The target is a probable cI repressor from the bacterium Avibacterium paragallinarum, possibly just one domain of it.

Target sequence: MSNKAERGLPSIDFLADIIQCEALKLVGGELLPIPSQLFNRAFLPSLKSVDDYQQVFCLFDRNQTFFLVPPLGNLIDGCYLIKIGGVYAIRHLTLLPDDKVMIDFEQFFTSCRRDEIEIIGKAILKMEKM

The starting design is a 65-residue minibinder: SLEELRNAEARLRIEFEDGKVLIVYQVGNRLYARPADRPLEEAELLPITAEDFGFAAVMRYQAEQ

At the site, the binder's first strand pairs with the end of the target chain, from Ile124 to Met130. A binder loop and helix cover the neighbouring surface around target Phe43 and Thr65. All structures and outcomes here come from computer prediction, and none has been checked by experiment.

Does the binder bind better with p.Leu12Glu and p.Phe16Ile? In its first strand, Leu12 rests on target Met127, and Phe16 on target Pro45 and Leu125.

Result: No, predicted binding is worse. No reliable pose emerges, so new contacts are unknown. Adding a charge and removing a ring may both disturb hydrophobic packing.

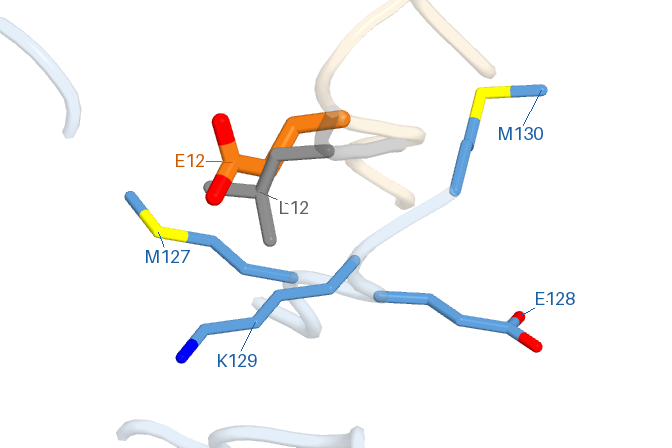
Binder p.Leu12Glu near target Met127 to Met130, with the old side chain gray, the new one orange and target residues blue. The close-ups each come from a single predicted structure, whose polar contacts are dashed; the description keeps to bonds found in a majority of the models.

Can p.Leu45Glu be made without losing binding? Binder Leu45 sits in a loop with no lasting target contact.

Result: Yes, binding is predicted to improve greatly, and this becomes the best design so far. Glu45 also stays clear of the target, while binder Ile14 and Phe16 gain packing on target Phe43. The benefit looks indirect, perhaps because a polar side chain suits this loop.

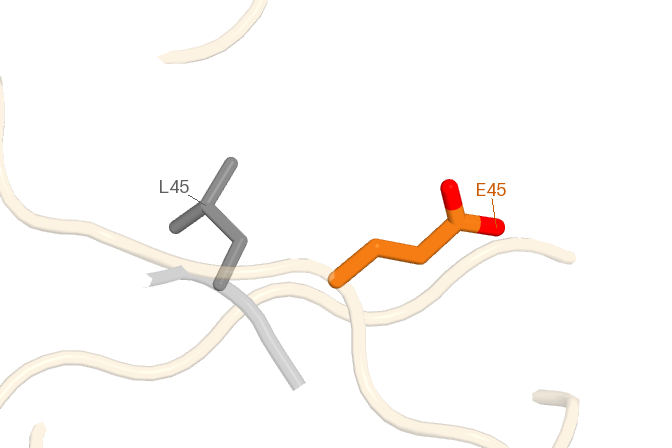
Binder p.Leu45Glu, with the old binder laid onto the new pose and no target residue close enough to draw.

What do p.Arg11Asn and p.Ile48Leu do to binding? Strand residue Arg11 packs on target Met130 and hydrogen-bonds to it, backbone to backbone; loop residue Ile48 lies against target Asn40.

Result: Predicted binding is reduced, so both are dropped. Leu48 still meets Asn40. Asn11 keeps the backbone bond but loses the packing, possibly because it is shorter.

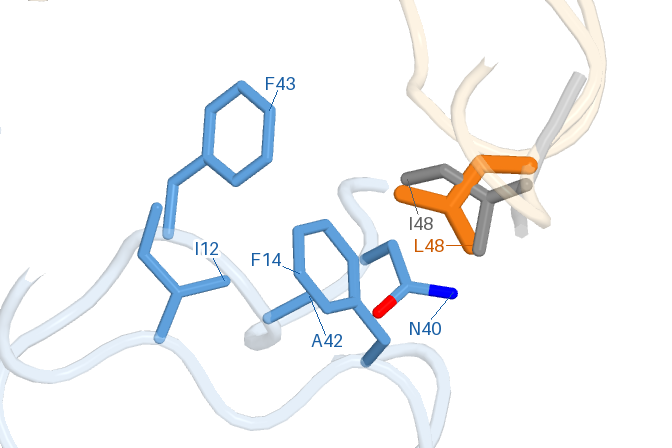
Binder p.Ile48Leu with target Ile12, Phe14, Asn40, Ala42 and Phe43.

Is binding better with p.Asp52Ala? This loop aspartate only grazes target Ile18 and Asn40.

Result: No, it is modelled as worse. Ala52 grazes the same residues, and binder Gln65 leaves target Arg62. The contacts explain little, though aspartate may help shape the loop.

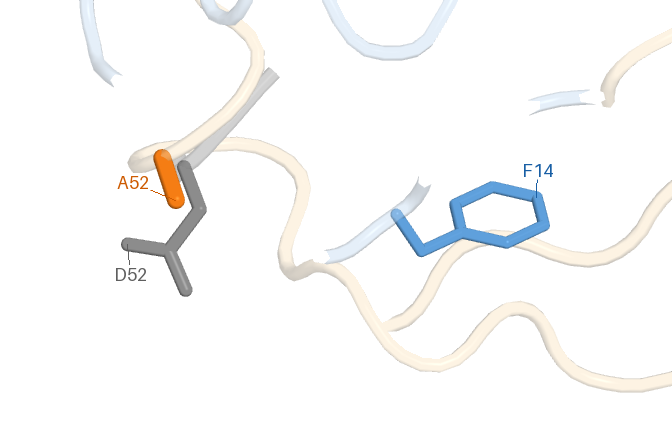
Binder p.Asp52Ala near target Phe14.

Can the second helix take p.Ala57Asn and p.Gln62Met without losing binding? Ala57 brushes target Gln37, Phe39 and Phe60. Gln62 packs on target Asn63 and Gln64, and hydrogen-bonds to Thr65 and the backbones of Asn63, Met127 and Lys129.

Result: Yes, predicted binding improves, and both mutations are carried forward. Asn57 hydrogen-bonds to target Gln37. Met62 gives up its predecessor's hydrogen bonds and packs on target Asn63, Gln64, Glu128 and Lys129. Either the new polar bond or the broader packing could be responsible.

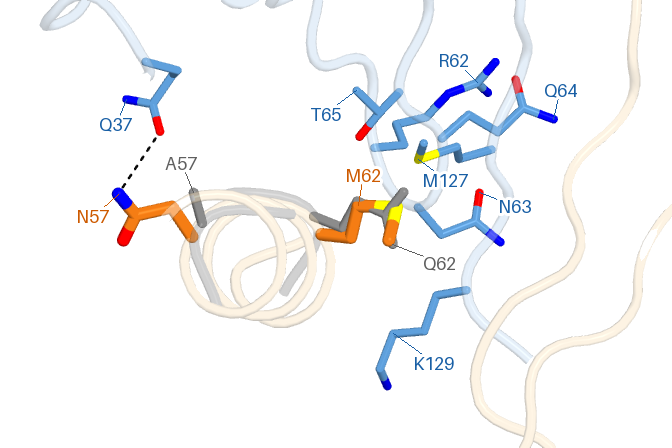
Binder p.Ala57Asn and p.Gln62Met with target Gln37, Asn63, Gln64, Thr65 and Lys129.

How do p.Glu15Gln and p.Met59Glu affect binding? Glu15 pairs its backbone with target Lys126, and helix residue Met59 lightly touches target Lys129.

Result: Predicted binding falls sharply. Gln15 keeps the backbone bond and packs on Lys126, while Glu59 finds no steady partner. Losing a negative charge beside Lys126 may hurt, as may losing methionine's nonpolar surface.

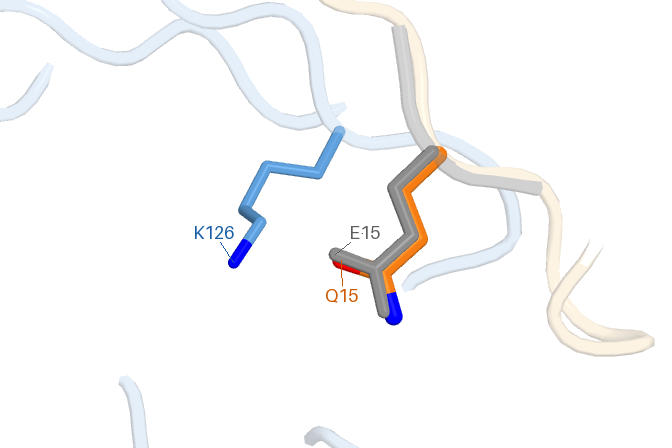
Binder p.Glu15Gln beside target Lys126.

Does p.Ala63Ser make a better binder? Ala63, in the second helix, just reaches target Lys129.

Result: No, binding is expected to be worse. Ser63 makes the same faint contact, and binder Leu12 and Phe55 leave target Phe43. Serine favors helices less than alanine does, which may unsettle this segment.

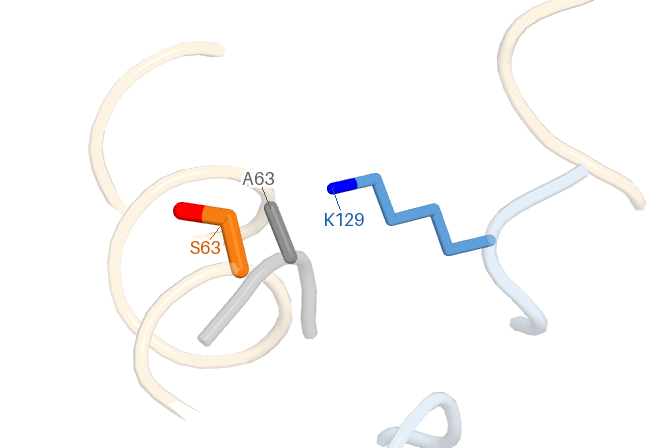
Binder p.Ala63Ser beside target Lys129.

Can p.Arg13Asn and p.Ile48Leu go in without a loss of binding? Arg13 pairs its backbone with target Glu128 and lies on Met130; Ile48 packs on target Asn40 and Phe43.

Result: No, predicted binding drops steeply. The pose shifts, and Leu48 meets target Phe14 instead, while Asn13 keeps the old contacts. Both variants with Leu48 lose ground, hinting that isoleucine's shape matters, though neither isolates it.

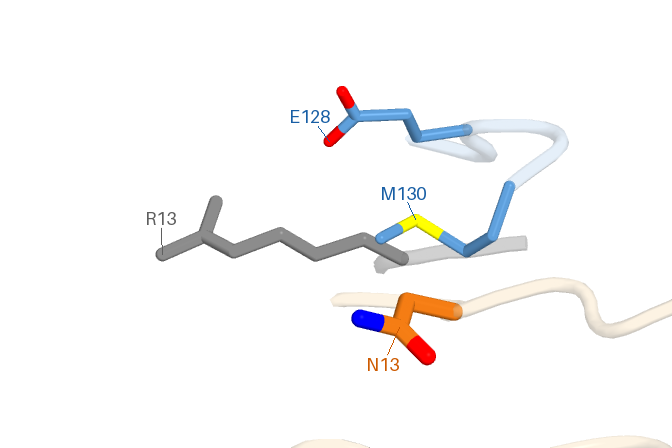
Binder p.Arg13Asn with target Glu128 and Met130.

What follows from p.Phe55Val and p.Val58Met? In the second helix, Phe55 packs on target Phe43, and Val58 on target Phe39 and Thr65.

Result: Computed binding is reduced. Val55 has no steady contact, and Met58 keeps Phe39 but trades Thr65 for target Met127. Valine is probably too small to replace the contact between aromatic rings.

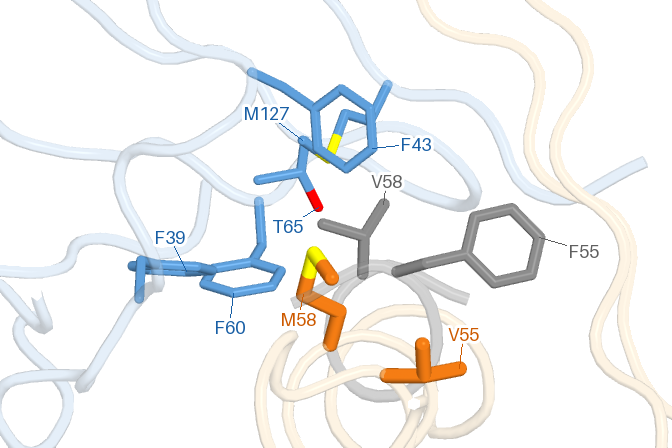
Binder p.Phe55Val and p.Val58Met with target Phe39, Phe43, Thr65 and Met127.

Is the target bound better with p.Ile14Leu and p.Met59Arg? Strand residue Ile14 sits on target Leu125 and Met127, and Met59 skims target Lys129.

Result: No, the prediction is far worse. The pose moves, Leu14 exchanges Leu125 for target Phe43, and Arg59 has no steady partner. Isoleucine's branching may suit the strand better, and neither charge tried at 59 preserves methionine's contact.

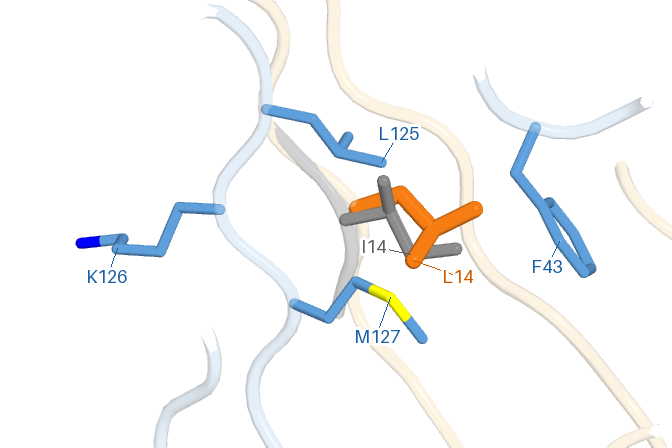
Binder p.Ile14Leu with target Phe43, Leu125 and Met127.

Can p.Arg11Glu and p.Phe55Tyr be added without losing binding? Arg11 has a backbone bond to target Met130, and Phe55 rests on target Phe43.

Result: No, a large drop is predicted. Glu11 retains the backbone bond, but Tyr55 loses Phe43. The added hydroxyl may fit poorly there, although the charge reversal could also contribute.

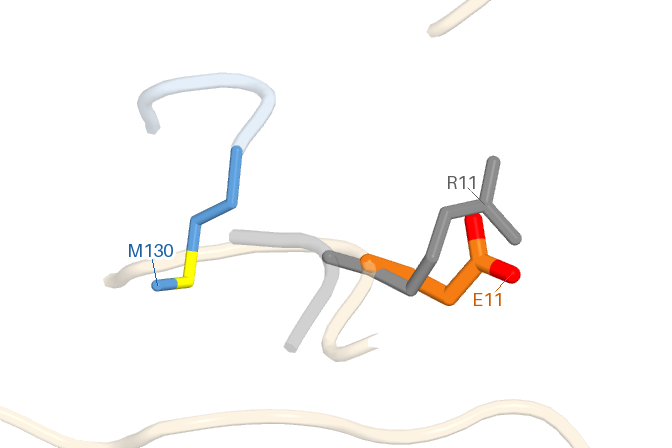
Binder p.Arg11Glu beside target Met130.

What is the consequence of p.Arg13Ala with p.Phe55Tyr? Arg13 contacts target Glu128 and Met130, while Phe55 contacts target Phe43.

Result: Modelled binding is greatly reduced. Ala13 keeps arginine's contacts, and Tyr55 again misses Phe43. Every replacement at 55 loses that contact, suggesting a preference for phenylalanine, though none is tested alone.

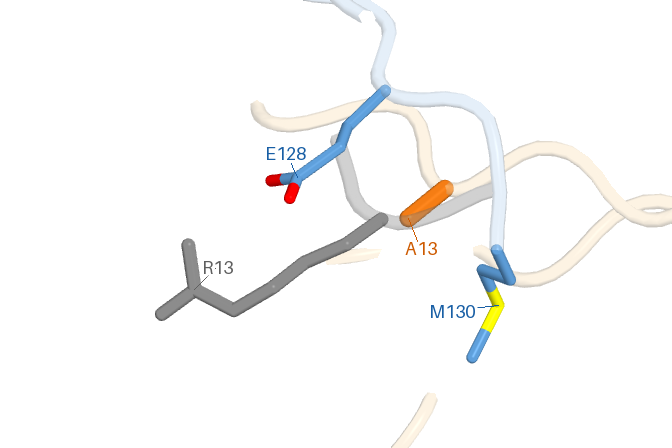
Binder p.Arg13Ala with target Glu128 and Met130.

Do p.Ile23Asn and p.Val58Thr improve binding? Ile23, in the second strand, packs on target Met130; Val58 lies against target Phe39 and Thr65.

Result: No, predicted binding is much worse. Asn23 still touches Met130, while Thr58 leaves both partners for target Met127. Each mutation puts a polar group beside a methionine, plausibly a poor match.

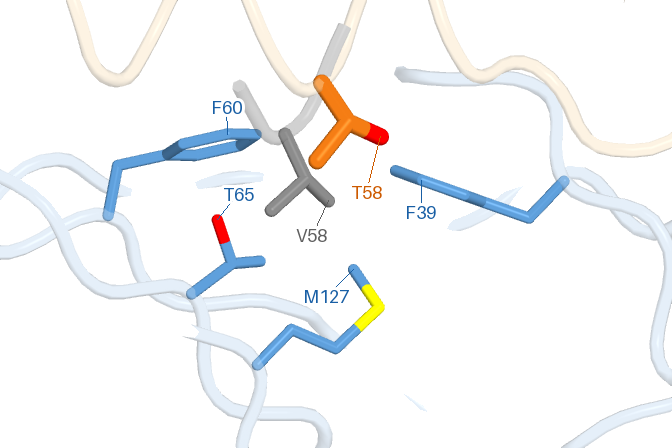
Binder p.Val58Thr with target Phe39, Phe60, Thr65 and Met127.

Can p.Phe53Leu be made without giving up binding? In the best design so far, this loop phenylalanine has no steady target contact.

Result: No, binding is expected to fall a long way. Leu53 only brushes target Leu38, and binder Met59 gains packing on target Lys129. These contacts do not explain the loss.

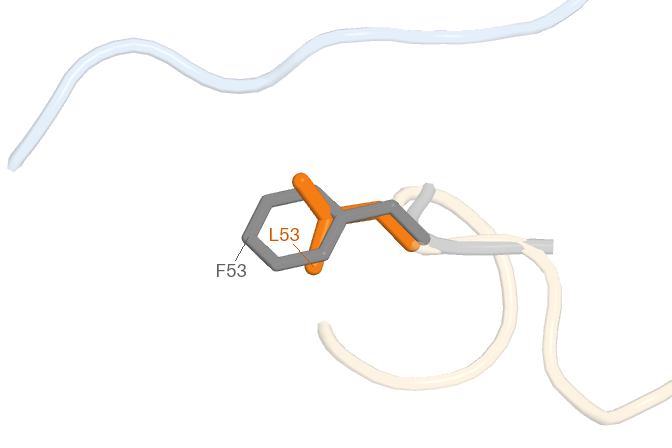
Binder p.Phe53Leu, with no target residue near enough to draw.

How does binding respond to p.Arg11Asn and p.Leu12Tyr? Arg11 bonds to the backbone of target Met130, and Leu12 packs on target Phe43 and Met127.

Result: Predicted binding is strongly reduced. Asn11 keeps the bond and packs on Met130, but Tyr12 moves to target Lys129, and binder Asn57 loses its bond to target Gln37. Like glutamate earlier, tyrosine may suit this hydrophobic spot less well than leucine.

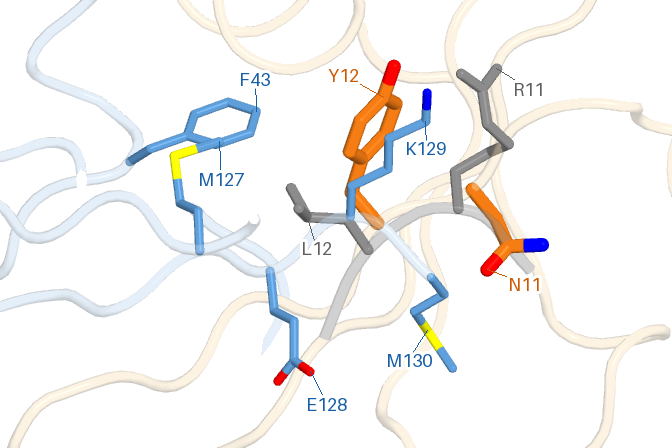
Binder p.Arg11Asn and p.Leu12Tyr with target Phe43 and Met127 to Met130.

Is binding better with p.Gly54Ser and p.Gln65Pro? Loop residue Gly54 grazes target Leu38 and Phe39, and the terminal Gln65 packs on target Arg62.

Result: No, it is computed to be far worse. Ser54 hydrogen-bonds to the Leu38 backbone, while Pro65 leaves Arg62 and only skims target Lys25 and Val27. Lost packing or lost backbone freedom may outweigh the new bond.

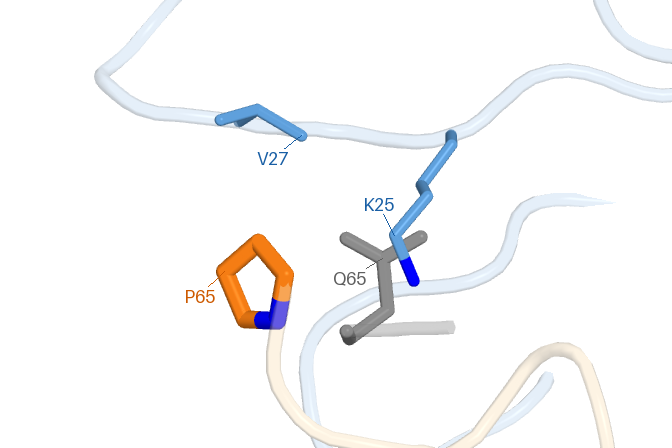
Binder p.Gln65Pro near target Lys25 and Val27, with the old binder laid onto the new pose.

Can p.Val58Ile go in without costing binding? Val58 sits against target Phe39 and Thr65.

Result: No, predicted binding drops. Ile58 keeps Phe39 and swaps Thr65 for target Met127, as methionine did. Taken with the threonine variant, this suggests that the position prefers a small, nonpolar side chain.

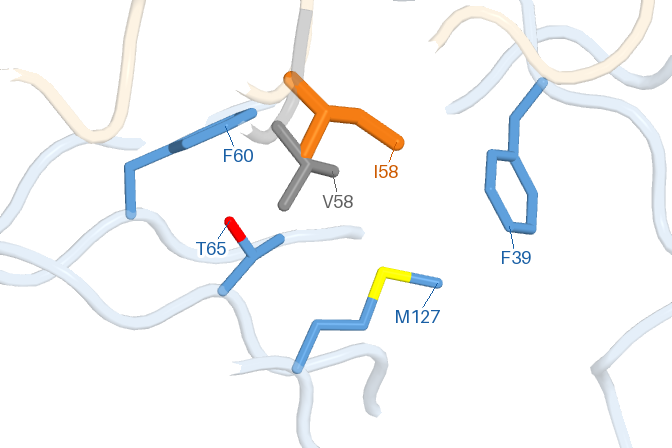
Binder p.Val58Ile with target Phe39, Phe60, Thr65 and Met127.

What do p.Glu17Asp and p.Ile23Val mean for binding? Loop residue Glu17 forms a salt bridge with target Lys122 and packs on Ile124; Ile23 touches target Met130.

Result: Modelled binding is much reduced. Both shorter side chains keep their packing, but Asp17 loses the salt bridge, probably for lack of reach. The smaller Val23 may share the blame.

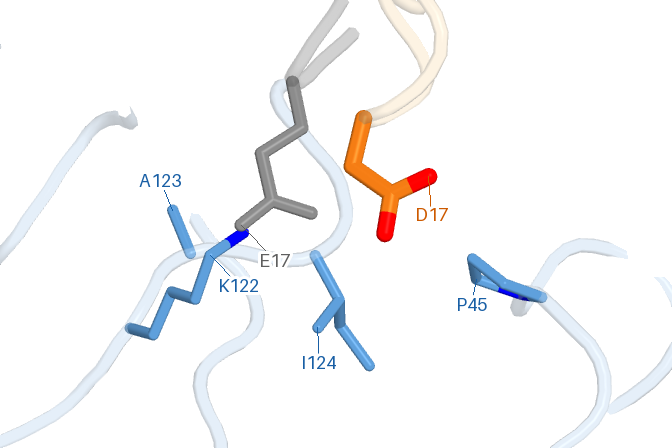
Binder p.Glu17Asp with target Pro45, Lys122, Ala123 and Ile124.

Does the binder bind better with p.Ala33Arg and p.Phe53Leu? Neither Ala33, in the third strand, nor Phe53 holds a steady target contact.

Result: Yes, predicted binding is better, and both mutations are kept. Arg33 hydrogen-bonds to the backbone of target Phe43. Leu53 now packs on target Leu38 and Phe39 and pairs its backbone with Asn40. Since p.Phe53Leu alone fares far worse, Arg33 makes the difference in this setting, perhaps by seating the binder so that the loop can engage. Arg33 is not tested alone.

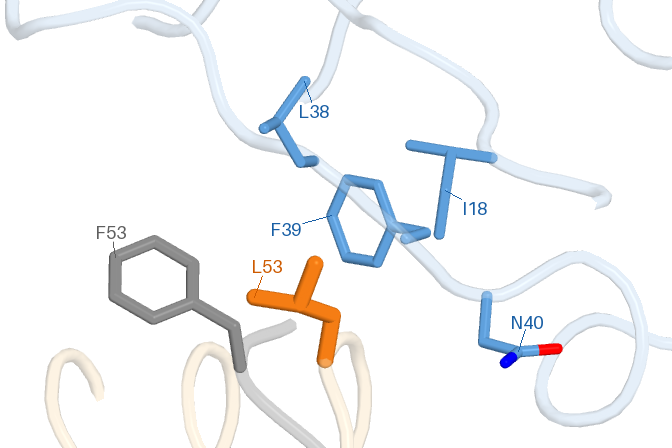
Binder p.Phe53Leu with target Ile18, Leu38, Phe39 and Asn40.

The best design overall carries p.Ala33Arg, p.Leu45Glu, p.Phe53Leu, p.Ala57Asn and p.Gln62Met. Its interface is confidently modelled, and its predicted binding is far better than the starting design's.

Final sequence: SLEELRNAEARLRIEFEDGKVLIVYQVGNRLYRRPADRPLEEAEELPITAEDLGFANVMRYMAEQ

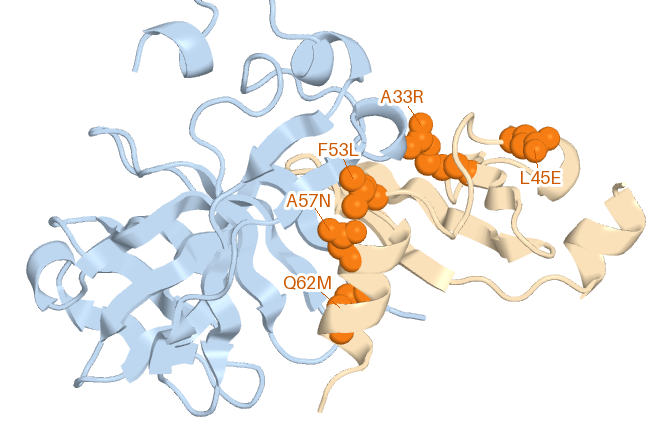
The final complex, with the target pale blue, the binder pale orange and side chains that differ from the start as orange spheres.

For this target, the predictions favor a binder strand that pairs with the backbone of Lys126, Glu128 and Met130. Binder Leu12, Ile14, Phe16 and Ile23 supply hydrophobic packing across target Phe43, Leu125, Met127 and Met130. Glutamates at binder positions 15 and 17 reach target Lys126 and Lys122.

Around target Phe43, the predictions favor binder Ile48, Phe55 and a compact Val58, with Arg33 bonding to the target backbone and Leu53 included only alongside it. Further along the helix, they favor Asn57 facing target Gln37 and methionines at 59 and 62 against target Lys129. Away from the contacts, they prefer Glu45 and retain Asp52.

They disfavor polar groups at the hydrophobic positions, extra bulk at 58, charge at 59, a shorter acid at 17 and replacing the arginines at 11 and 13, though most of these lessons come from paired mutations and remain tentative.